Researcher: A loop tryptophan marks the site on our target, a DUF3240 domain-containing protein from Betaproteobacteria.

The target sequence: MSDINHTQLTLILPMALEEAVLDTLLEHPEWVSGFTSMEVSGHGQSQTCDTAAEKVRGRARRVRIDTVMQHADAVQLLALLKSIWPHPEVAYWMTDVQEFGRFV

The starting antibody Fv: VH: QVQLVQSGAEVKKPGSSVKVSCKSSGGSIYYYSISWVRQAPGQGLDWMGGIFRFLDTTAYAQKFQGRVTISADIFSNTAYMELNSLTSEDTAVYFCARHLKPGSPFDVGVWGQGTTVTVSS VL: QSALTQPPAVSGTPGQRVTISCSGSDSDSVLYGLNWYQQFPGTAPKLLIYSYNKRPSVVPDRFSGSKSGTSASLAISGLQSEDEAEYYCAALVLSSNVYVFGGGTQLTVL

Modelled complex:
Amino acid sequence: MSDINHTQLTLILPMALEEAVLDTLLEHPEWVSGFTSMEVSGHGQSQTCDTAAEKVRGRARRVRIDTVMQHADAVQLLALLKSIWPHPEVAYWMTDVQEFGRFV
Amino acid sequence: QVQLVQSGAEVKKPGSSVKVSCKSSGGSIYYYSISWVRQAPGQGLDWMGGIFRFLDTTAYAQKFQGRVTISADIFSNTAYMELNSLTSEDTAVYFCARHLKPGSPFDVGVWGQGTTVTVSS
Amino acid sequence: QSALTQPPAVSGTPGQRVTISCSGSDSDSVLYGLNWYQQFPGTAPKLLIYSYNKRPSVVPDRFSGSKSGTSASLAISGLQSEDEAEYYCAALVLSSNVYVFGGGTQLTVL
Repeated sequence: MSDINHTQLTLILPMALEEAVLDTLLEHPEWVSGFTSMEVSGHGQSQTCDTAAEKVRGRARRVRIDTVMQHADAVQLLALLKSIWPHPEVAYWMTDVQEFGRFV
Repeated sequence: QVQLVQSGAEVKKPGSSVKVSCKSSGGSIYYYSISWVRQAPGQGLDWMGGIFRFLDTTAYAQKFQGRVTISADIFSNTAYMELNSLTSEDTAVYFCARHLKPGSPFDVGVWGQGTTVTVSS
Repeated sequence: QSALTQPPAVSGTPGQRVTISCSGSDSDSVLYGLNWYQQFPGTAPKLLIYSYNKRPSVVPDRFSGSKSGTSASLAISGLQSEDEAEYYCAALVLSSNVYVFGGGTQLTVL
């Protein structure tokens, strides 16, 4: 589909939200065909940390989730996620995708 | 195995307040939402509010806004609900409930045994 | 007045299939994560179904849930006398971030 605009949606969220957010993505196959996740270290300007160890070290364990989808679907997914978790420690960005496909 | 154990039954006079406790014996309440639900005799379930300490959020049903305070002490792993300005219509069983998954604002799954509060003159 | 509407009573005979409906009464409210609870007199509610159609492993498979638009249904197959109880649906109202229960449905096994 040459007229479909794809975007990569990236989410950064606290480890404690991982299971709930991933399950929410799995409930919406109409928007999300797949995603990858990885644990990362957070080094932002935010002062919110989950544990005493995180507060002492000034680093926060986070989950990064990447998913490629139609831009319109990403907008709808973000609206849902913001409604469920309206919290400043959940961050996202979108990146234009020139081409997305599967080898078969 | 998670258990929620609530404080014992209370008899209160109109105009007073009540504070019910809810102690979790498994897993920290910091990572889970805790809800408070009441049930008046012969009536349905009535969500009062909830607390999620991980995101530092508290929500109240509009019906109870201004009369109810929900809090949690992470060190004792205990949640609290305080209801002020009691009337006979506040006679009910008060339940605490833990949500099923960490971070979920839905999926209430584990319930305390309930605390009977009787308000009579 | 709940954002979730249930019939106040349903009945069935042993071995039959019964359904209990739960519908959103406010078209401007977005409901998410609809659950079903069973409550016997004098006891705390028990989770039967979560997220519309998911069943905890301890719940018999004759209990099932479904979704159609803003409506949900609980189905009980092979009805038994011990199924006589009050049943509640509940969901998160996204616009206000509050949890709501339906009015409850008394199931009578005849």

Modeller: The structures and every change in binding are computed predictions, unconfirmed by measurement. Binder residues carry HC or LC for heavy or light chain, and unprefixed residues, like that tryptophan, W85, are the target's. Numbering runs sequentially along each chain.

Researcher: With the starting Fv as the parent sequence, what do HC S104N and LC Y32F do?

Modeller: Predicted affinity decreases sharply, and no reliable complex emerges. HC S104 only grazes A20, while LC Y32 lies against L80 and I84 and hydrogen-bonds to H28. Phenylalanine lacks tyrosine's hydroxyl, but either edit could be responsible.

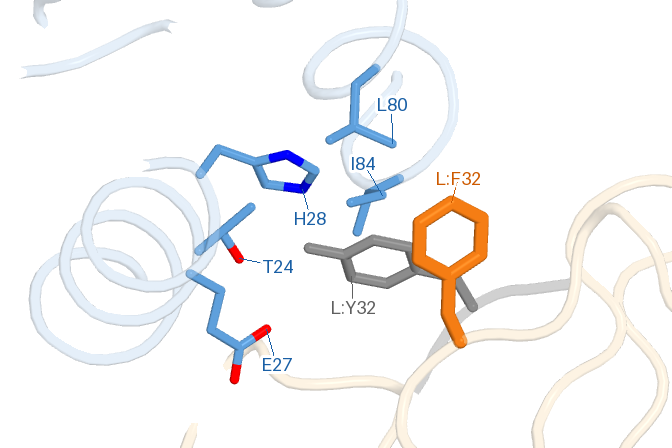
LC Y32F near H28, L80 and I84, with the old side chain gray, the new one orange and target residues blue. Only one of the repeated predictions is pictured each time, with dashes for its possible hydrogen bonds; the description keeps to bonds found in a majority of the models.

Researcher: And HC Y30K with HC S104T?

Modeller: The predicted effect is strongly negative, again without a dependable pose. The original residues merely brush D50 and A20, respectively, so contacts explain little.

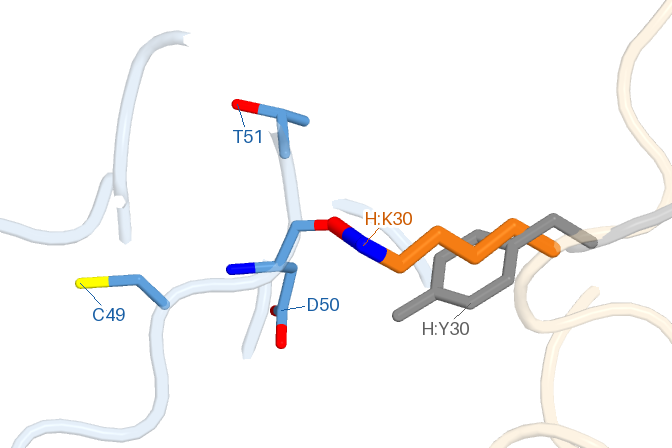
HC Y30K near C49, D50 and T51.

Researcher: What about HC F52W with LC D28N?

Modeller: Predicted affinity increases, and this mutant becomes the parent sequence. HC F52 hardly reaches L17, whereas the larger tryptophan rests against W85. HC K101 also gains a salt bridge to E19. LC position 28 makes no lasting contact either way, though neither edit is tested alone.

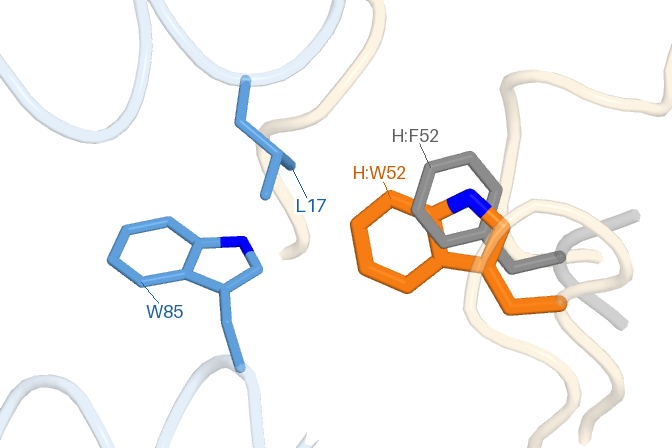
HC F52W near L17 and W85.

Researcher: HC F54E, HC L55G, HC G103T and LC Y32G together?

Modeller: Predicted affinity decreases greatly, with no trustworthy pose. The edits remove side chains covering P14, A16, L17, H87, L80 and I84, and replace the glycine that makes a backbone hydrogen bond to W85. Lost nonpolar packing plausibly contributes.

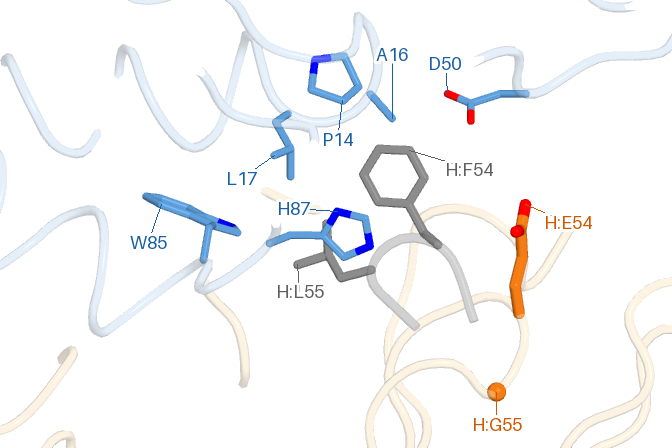
HC F54E and HC L55G, overlaid on the parent pose, near P14, A16, L17 and H87.

Researcher: How does HC L55A with HC S104G fare?

Modeller: The predicted effect is heavily negative, and the binding mode is uncertain. Alanine may be too short to reach H87 as leucine does, while glycine may loosen the loop near A20.

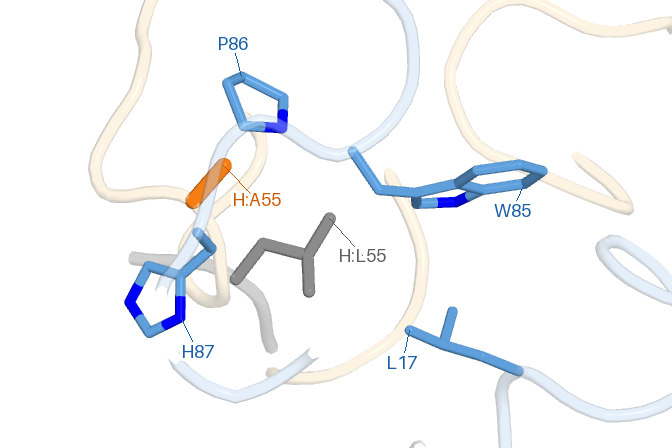
HC L55A near L17, W85 and H87.

Researcher: And HC W52L alone?

Modeller: The predicted effect is positive, so leucine enters the parent sequence. It gives up the W85 contact without finding another, and HC K101 loses its E19 bridge. Meanwhile HC P102 settles against A16 and LC Y32 against H28. These exchanges do not clearly explain the gain.

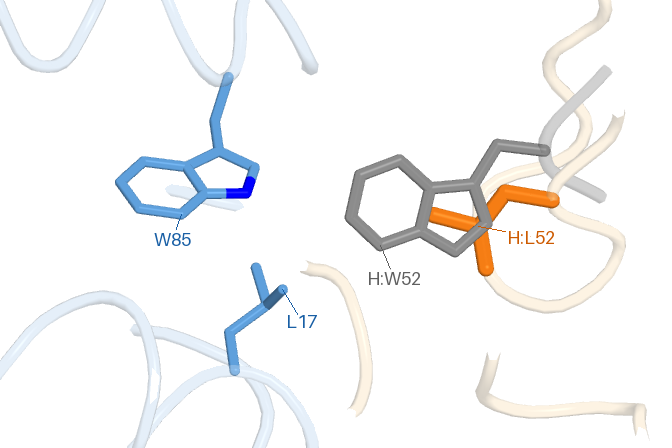
HC W52L near L17 and W85.

Researcher: What of HC Y30R, HC T57L, HC K101N and HC F106Y?

Modeller: Predicted affinity decreases. HC R30 gains a salt bridge to D50, HC L57 meets P86, and HC position 106 trades packing on I84 and W85 for a hydrogen bond to T24. However, HC N101 loses lysine's E19 contact and D23 bridge, LC K54 its E27 bridge, and LC Y32 its I84 contact. The losses apparently outweigh the gains.

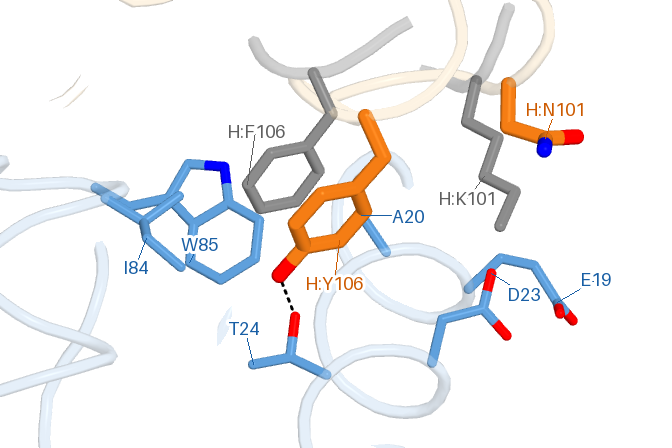
HC F106Y and HC K101N near D23, T24, I84 and W85.

Researcher: What of HC S33A, HC P102K, HC F106Y and LC N97R?

Modeller: Predicted affinity increases, and all four join the parent sequence. Where asparagine only skims the surface, LC R97 hydrogen-bonds to the backbone of S83 and I84 and leans on P86. Arginine's long reach and donor groups suit backbone carbonyls. HC K102 keeps the A16 contact, HC Y106 keeps I84 and W85, and HC position 33 still has no steady partner. LC Y32 shifts its hydrogen bonding from H28 to T24 and E27. No single edit can claim the gain.

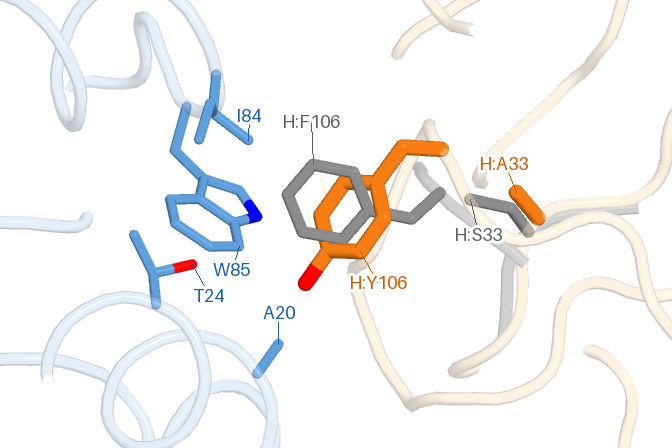
HC F106Y and HC S33A, with T24, I84 and W85.

Researcher: And HC L55E, HC G103V, HC P105I and LC S51Q?

Modeller: A large decrease in predicted affinity follows, with no credible pose. In the parent sequence, HC L55 meets H87 and E89, HC G103 bonds to W85, HC P105 covers I84, and LC S51 grazes E27. Repulsion from E89 or crowding of the HC loop could contribute.

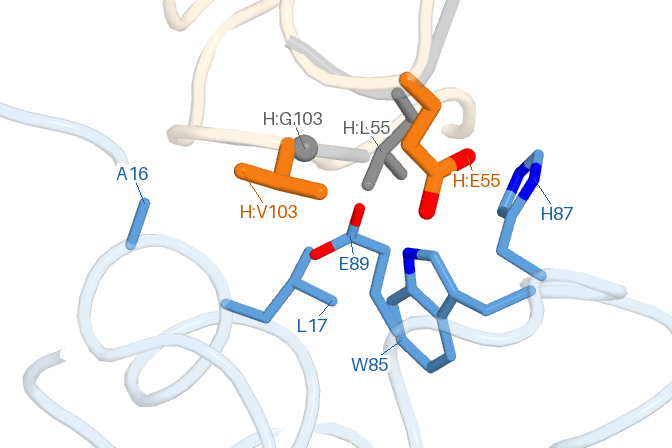
HC L55E and HC G103V, overlaid on the parent pose, near W85, H87 and E89.

Researcher: How about HC L55K, HC Y106F, LC S51E and LC L94E?

Modeller: The predicted effect is strongly negative, and the complex is unresolved. Charges replace the leucines lying against H87 and E89 and against S83 and I84, and an acid arrives near E27. Their separate costs are unknown.

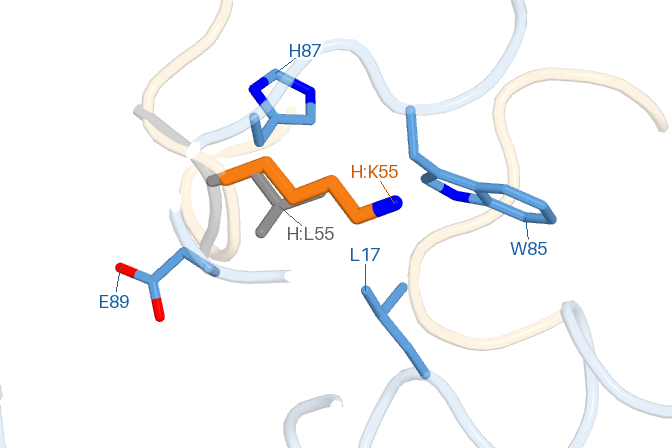
HC L55K, overlaid on the parent pose, near H87 and E89.

Researcher: What does HC K101R do?

Modeller: Predicted affinity decreases. Arginine keeps the D23 bridge and E19 contact but leaves A20. HC Y106 also loses W85, and LC Y32 its bond to T24. Charge alone seems insufficient, and the slimmer lysine may fit better.

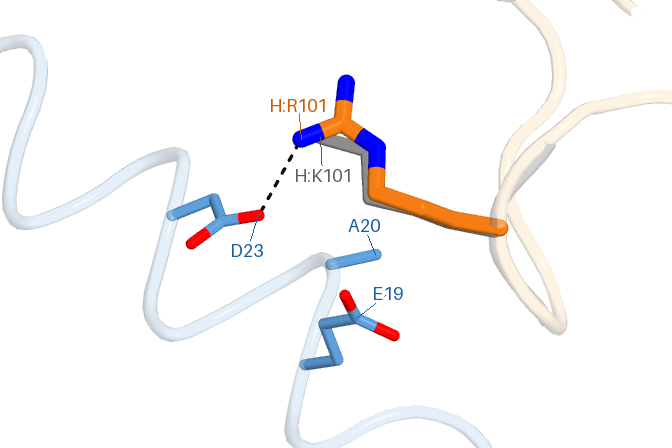
HC K101R near E19, A20 and D23.

Researcher: And HC G103S?

Modeller: Predicted affinity decreases steeply. The backbone bond to W85 survives and serine adds contact with L17, while HC Y106 replaces LC Y32 as T24's partner. Contacts do not account for the drop; perhaps the loop needs glycine's small size or backbone freedom.

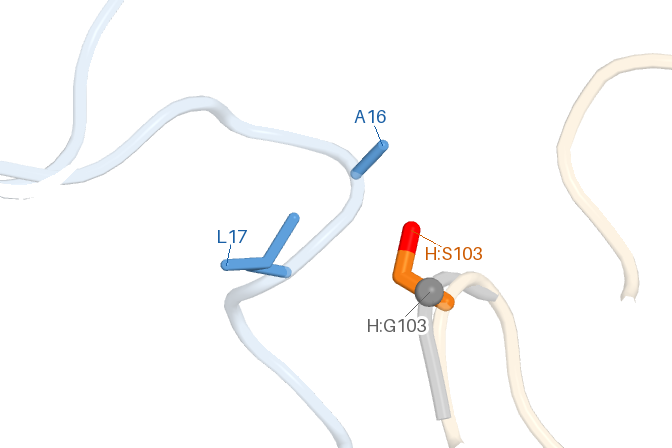
HC G103S near A16 and L17.

Researcher: HC Y31F with HC L55Y?

Modeller: That mutant has a large negative predicted effect. HC F31 still touches A16, and HC Y55 adds L17 to H87 and E89, but HC Y106 loses W85 and LC Y32 loses T24. The bulkier ring at HC position 55 may shift the interface, though the edits are not separated.

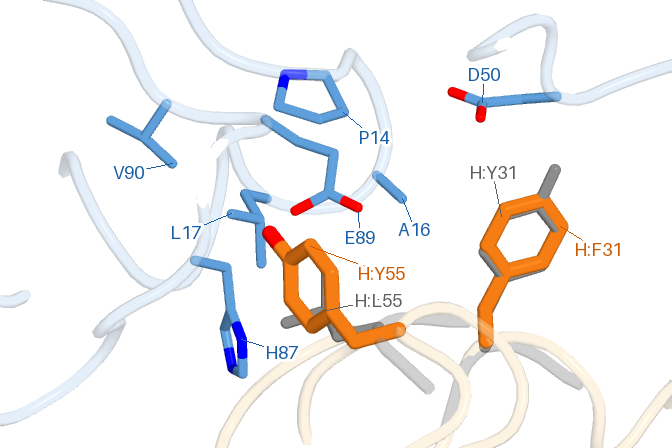
HC L55Y and HC Y31F near A16, L17, H87 and E89.

Researcher: What happens with LC R97E?

Modeller: The predicted effect is negative. Glutamate still rests on P86, but its side chain cannot donate hydrogen bonds to the S83 and I84 backbone. This single edit suggests those bonds are useful.

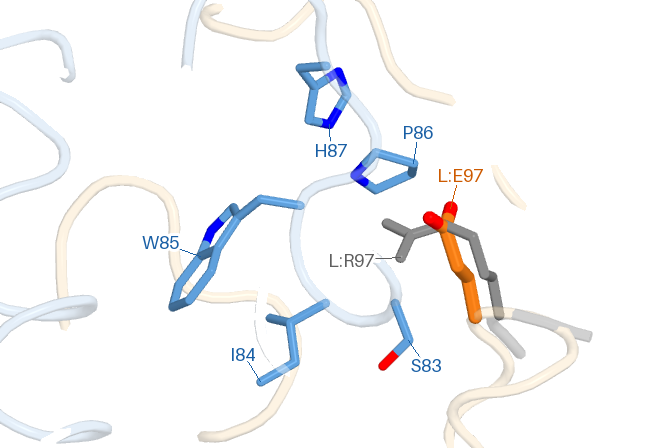
LC R97E near S83, I84 and P86.

Researcher: And HC K102Y?

Modeller: Predicted affinity decreases greatly. Both residues touch A16, and the only loss is between HC Y106 and W85, which hardly explains so large a change.

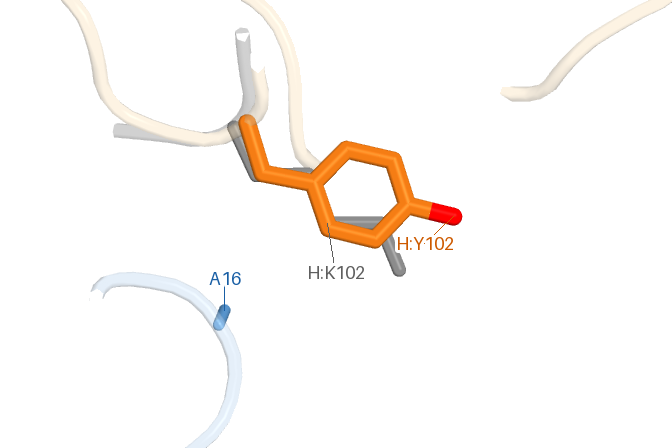
HC K102Y near A16.

Researcher: How does HC Y106N with LC R97N fare?

Modeller: Predicted affinity decreases. Neither asparagine holds a lasting contact, so the ring against I84 and W85 disappears along with arginine's backbone bonds and P86 contact. Both replacements are probably too short.

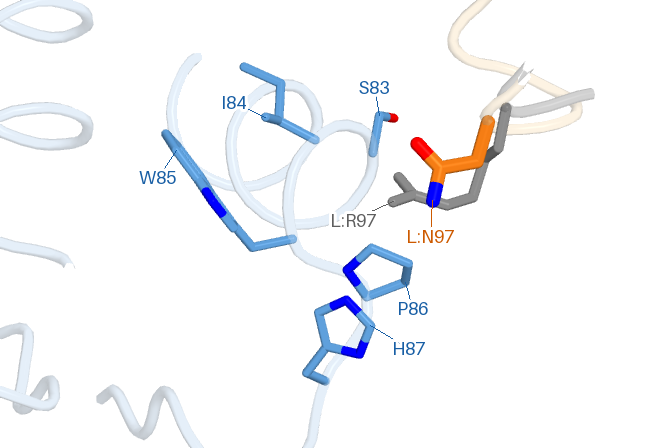
LC R97N near S83, I84 and P86.

Researcher: HC F54L with HC K101Y?

Modeller: The predicted effect is severely negative. Leucine keeps A16 but misses P14 and L17, while tyrosine keeps E19 but loses A20 and the D23 bridge. LC R97 also loses its backbone bonds, so the damage appears widespread.

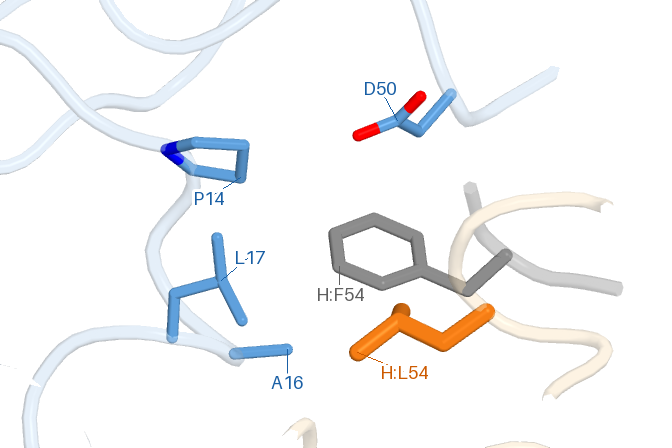
HC F54L near P14, A16 and L17.

Researcher: And HC P105I?

Modeller: Predicted affinity decreases sharply. Proline sits against I84, whereas isoleucine scarcely reaches it, and LC Y32 loses its T24 bond. Proline's ring may hold the loop in a shape that another nonpolar residue cannot.

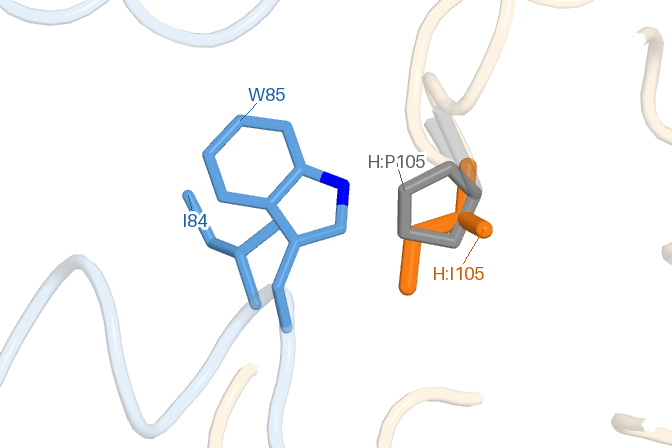
HC P105I near I84 and W85.

Researcher: Which design is best overall?

Modeller: The one carrying HC S33A, HC F52L, HC P102K, HC F106Y, LC D28N and LC N97R. Its predicted affinity increases greatly over the start, and its interface is modelled with confidence.

Its sequence: VH: QVQLVQSGAEVKKPGSSVKVSCKSSGGSIYYYAISWVRQAPGQGLDWMGGILRFLDTTAYAQKFQGRVTISADIFSNTAYMELNSLTSEDTAVYFCARHLKKGSPYDVGVWGQGTTVTVSS VL: QSALTQPPAVSGTPGQRVTISCSGSDSNSVLYGLNWYQQFPGTAPKLLIYSYNKRPSVVPDRFSGSKSGTSASLAISGLQSEDEAEYYCAALVLSSRVYVFGGGTQLTVL

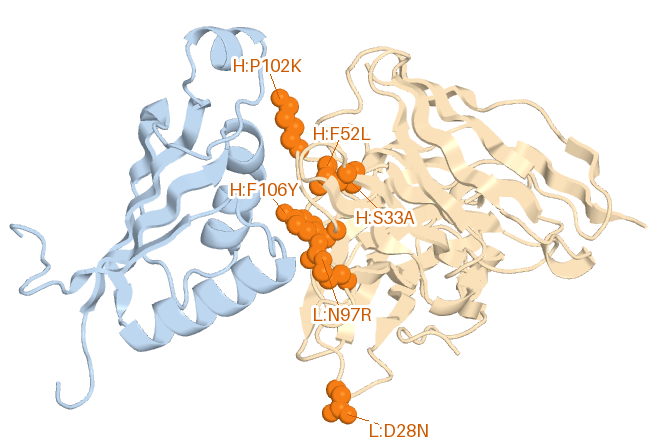
The whole final complex, with the target pale blue, the binder pale orange and side chains that differ from the start as orange spheres.

Researcher: So what does this target want from a binder?

Modeller: The predictions favor rings and nonpolar side chains around I84 and W85, supplied by HC P105, HC Y106, LC Y32 and LC L94. They favor glycine at HC 103, bonding through its backbone to W85, and a long donor, LC R97, for the S83 and I84 backbone. The patch of P14, A16 and L17 suits aromatic HC F54, with HC K102 also against A16, while H87 suits HC L55. The acidic helix face pairs with lysines, HC K101 at D23 and LC K54 at E27.

The predictions argue against enlarging HC G103, swapping HC P105 for isoleucine, or placing arginine at HC 101, tyrosine at HC 102 or an acid at LC 97. They also favor leaving HC L55 and HC S104 alone, although that evidence comes only from combined edits.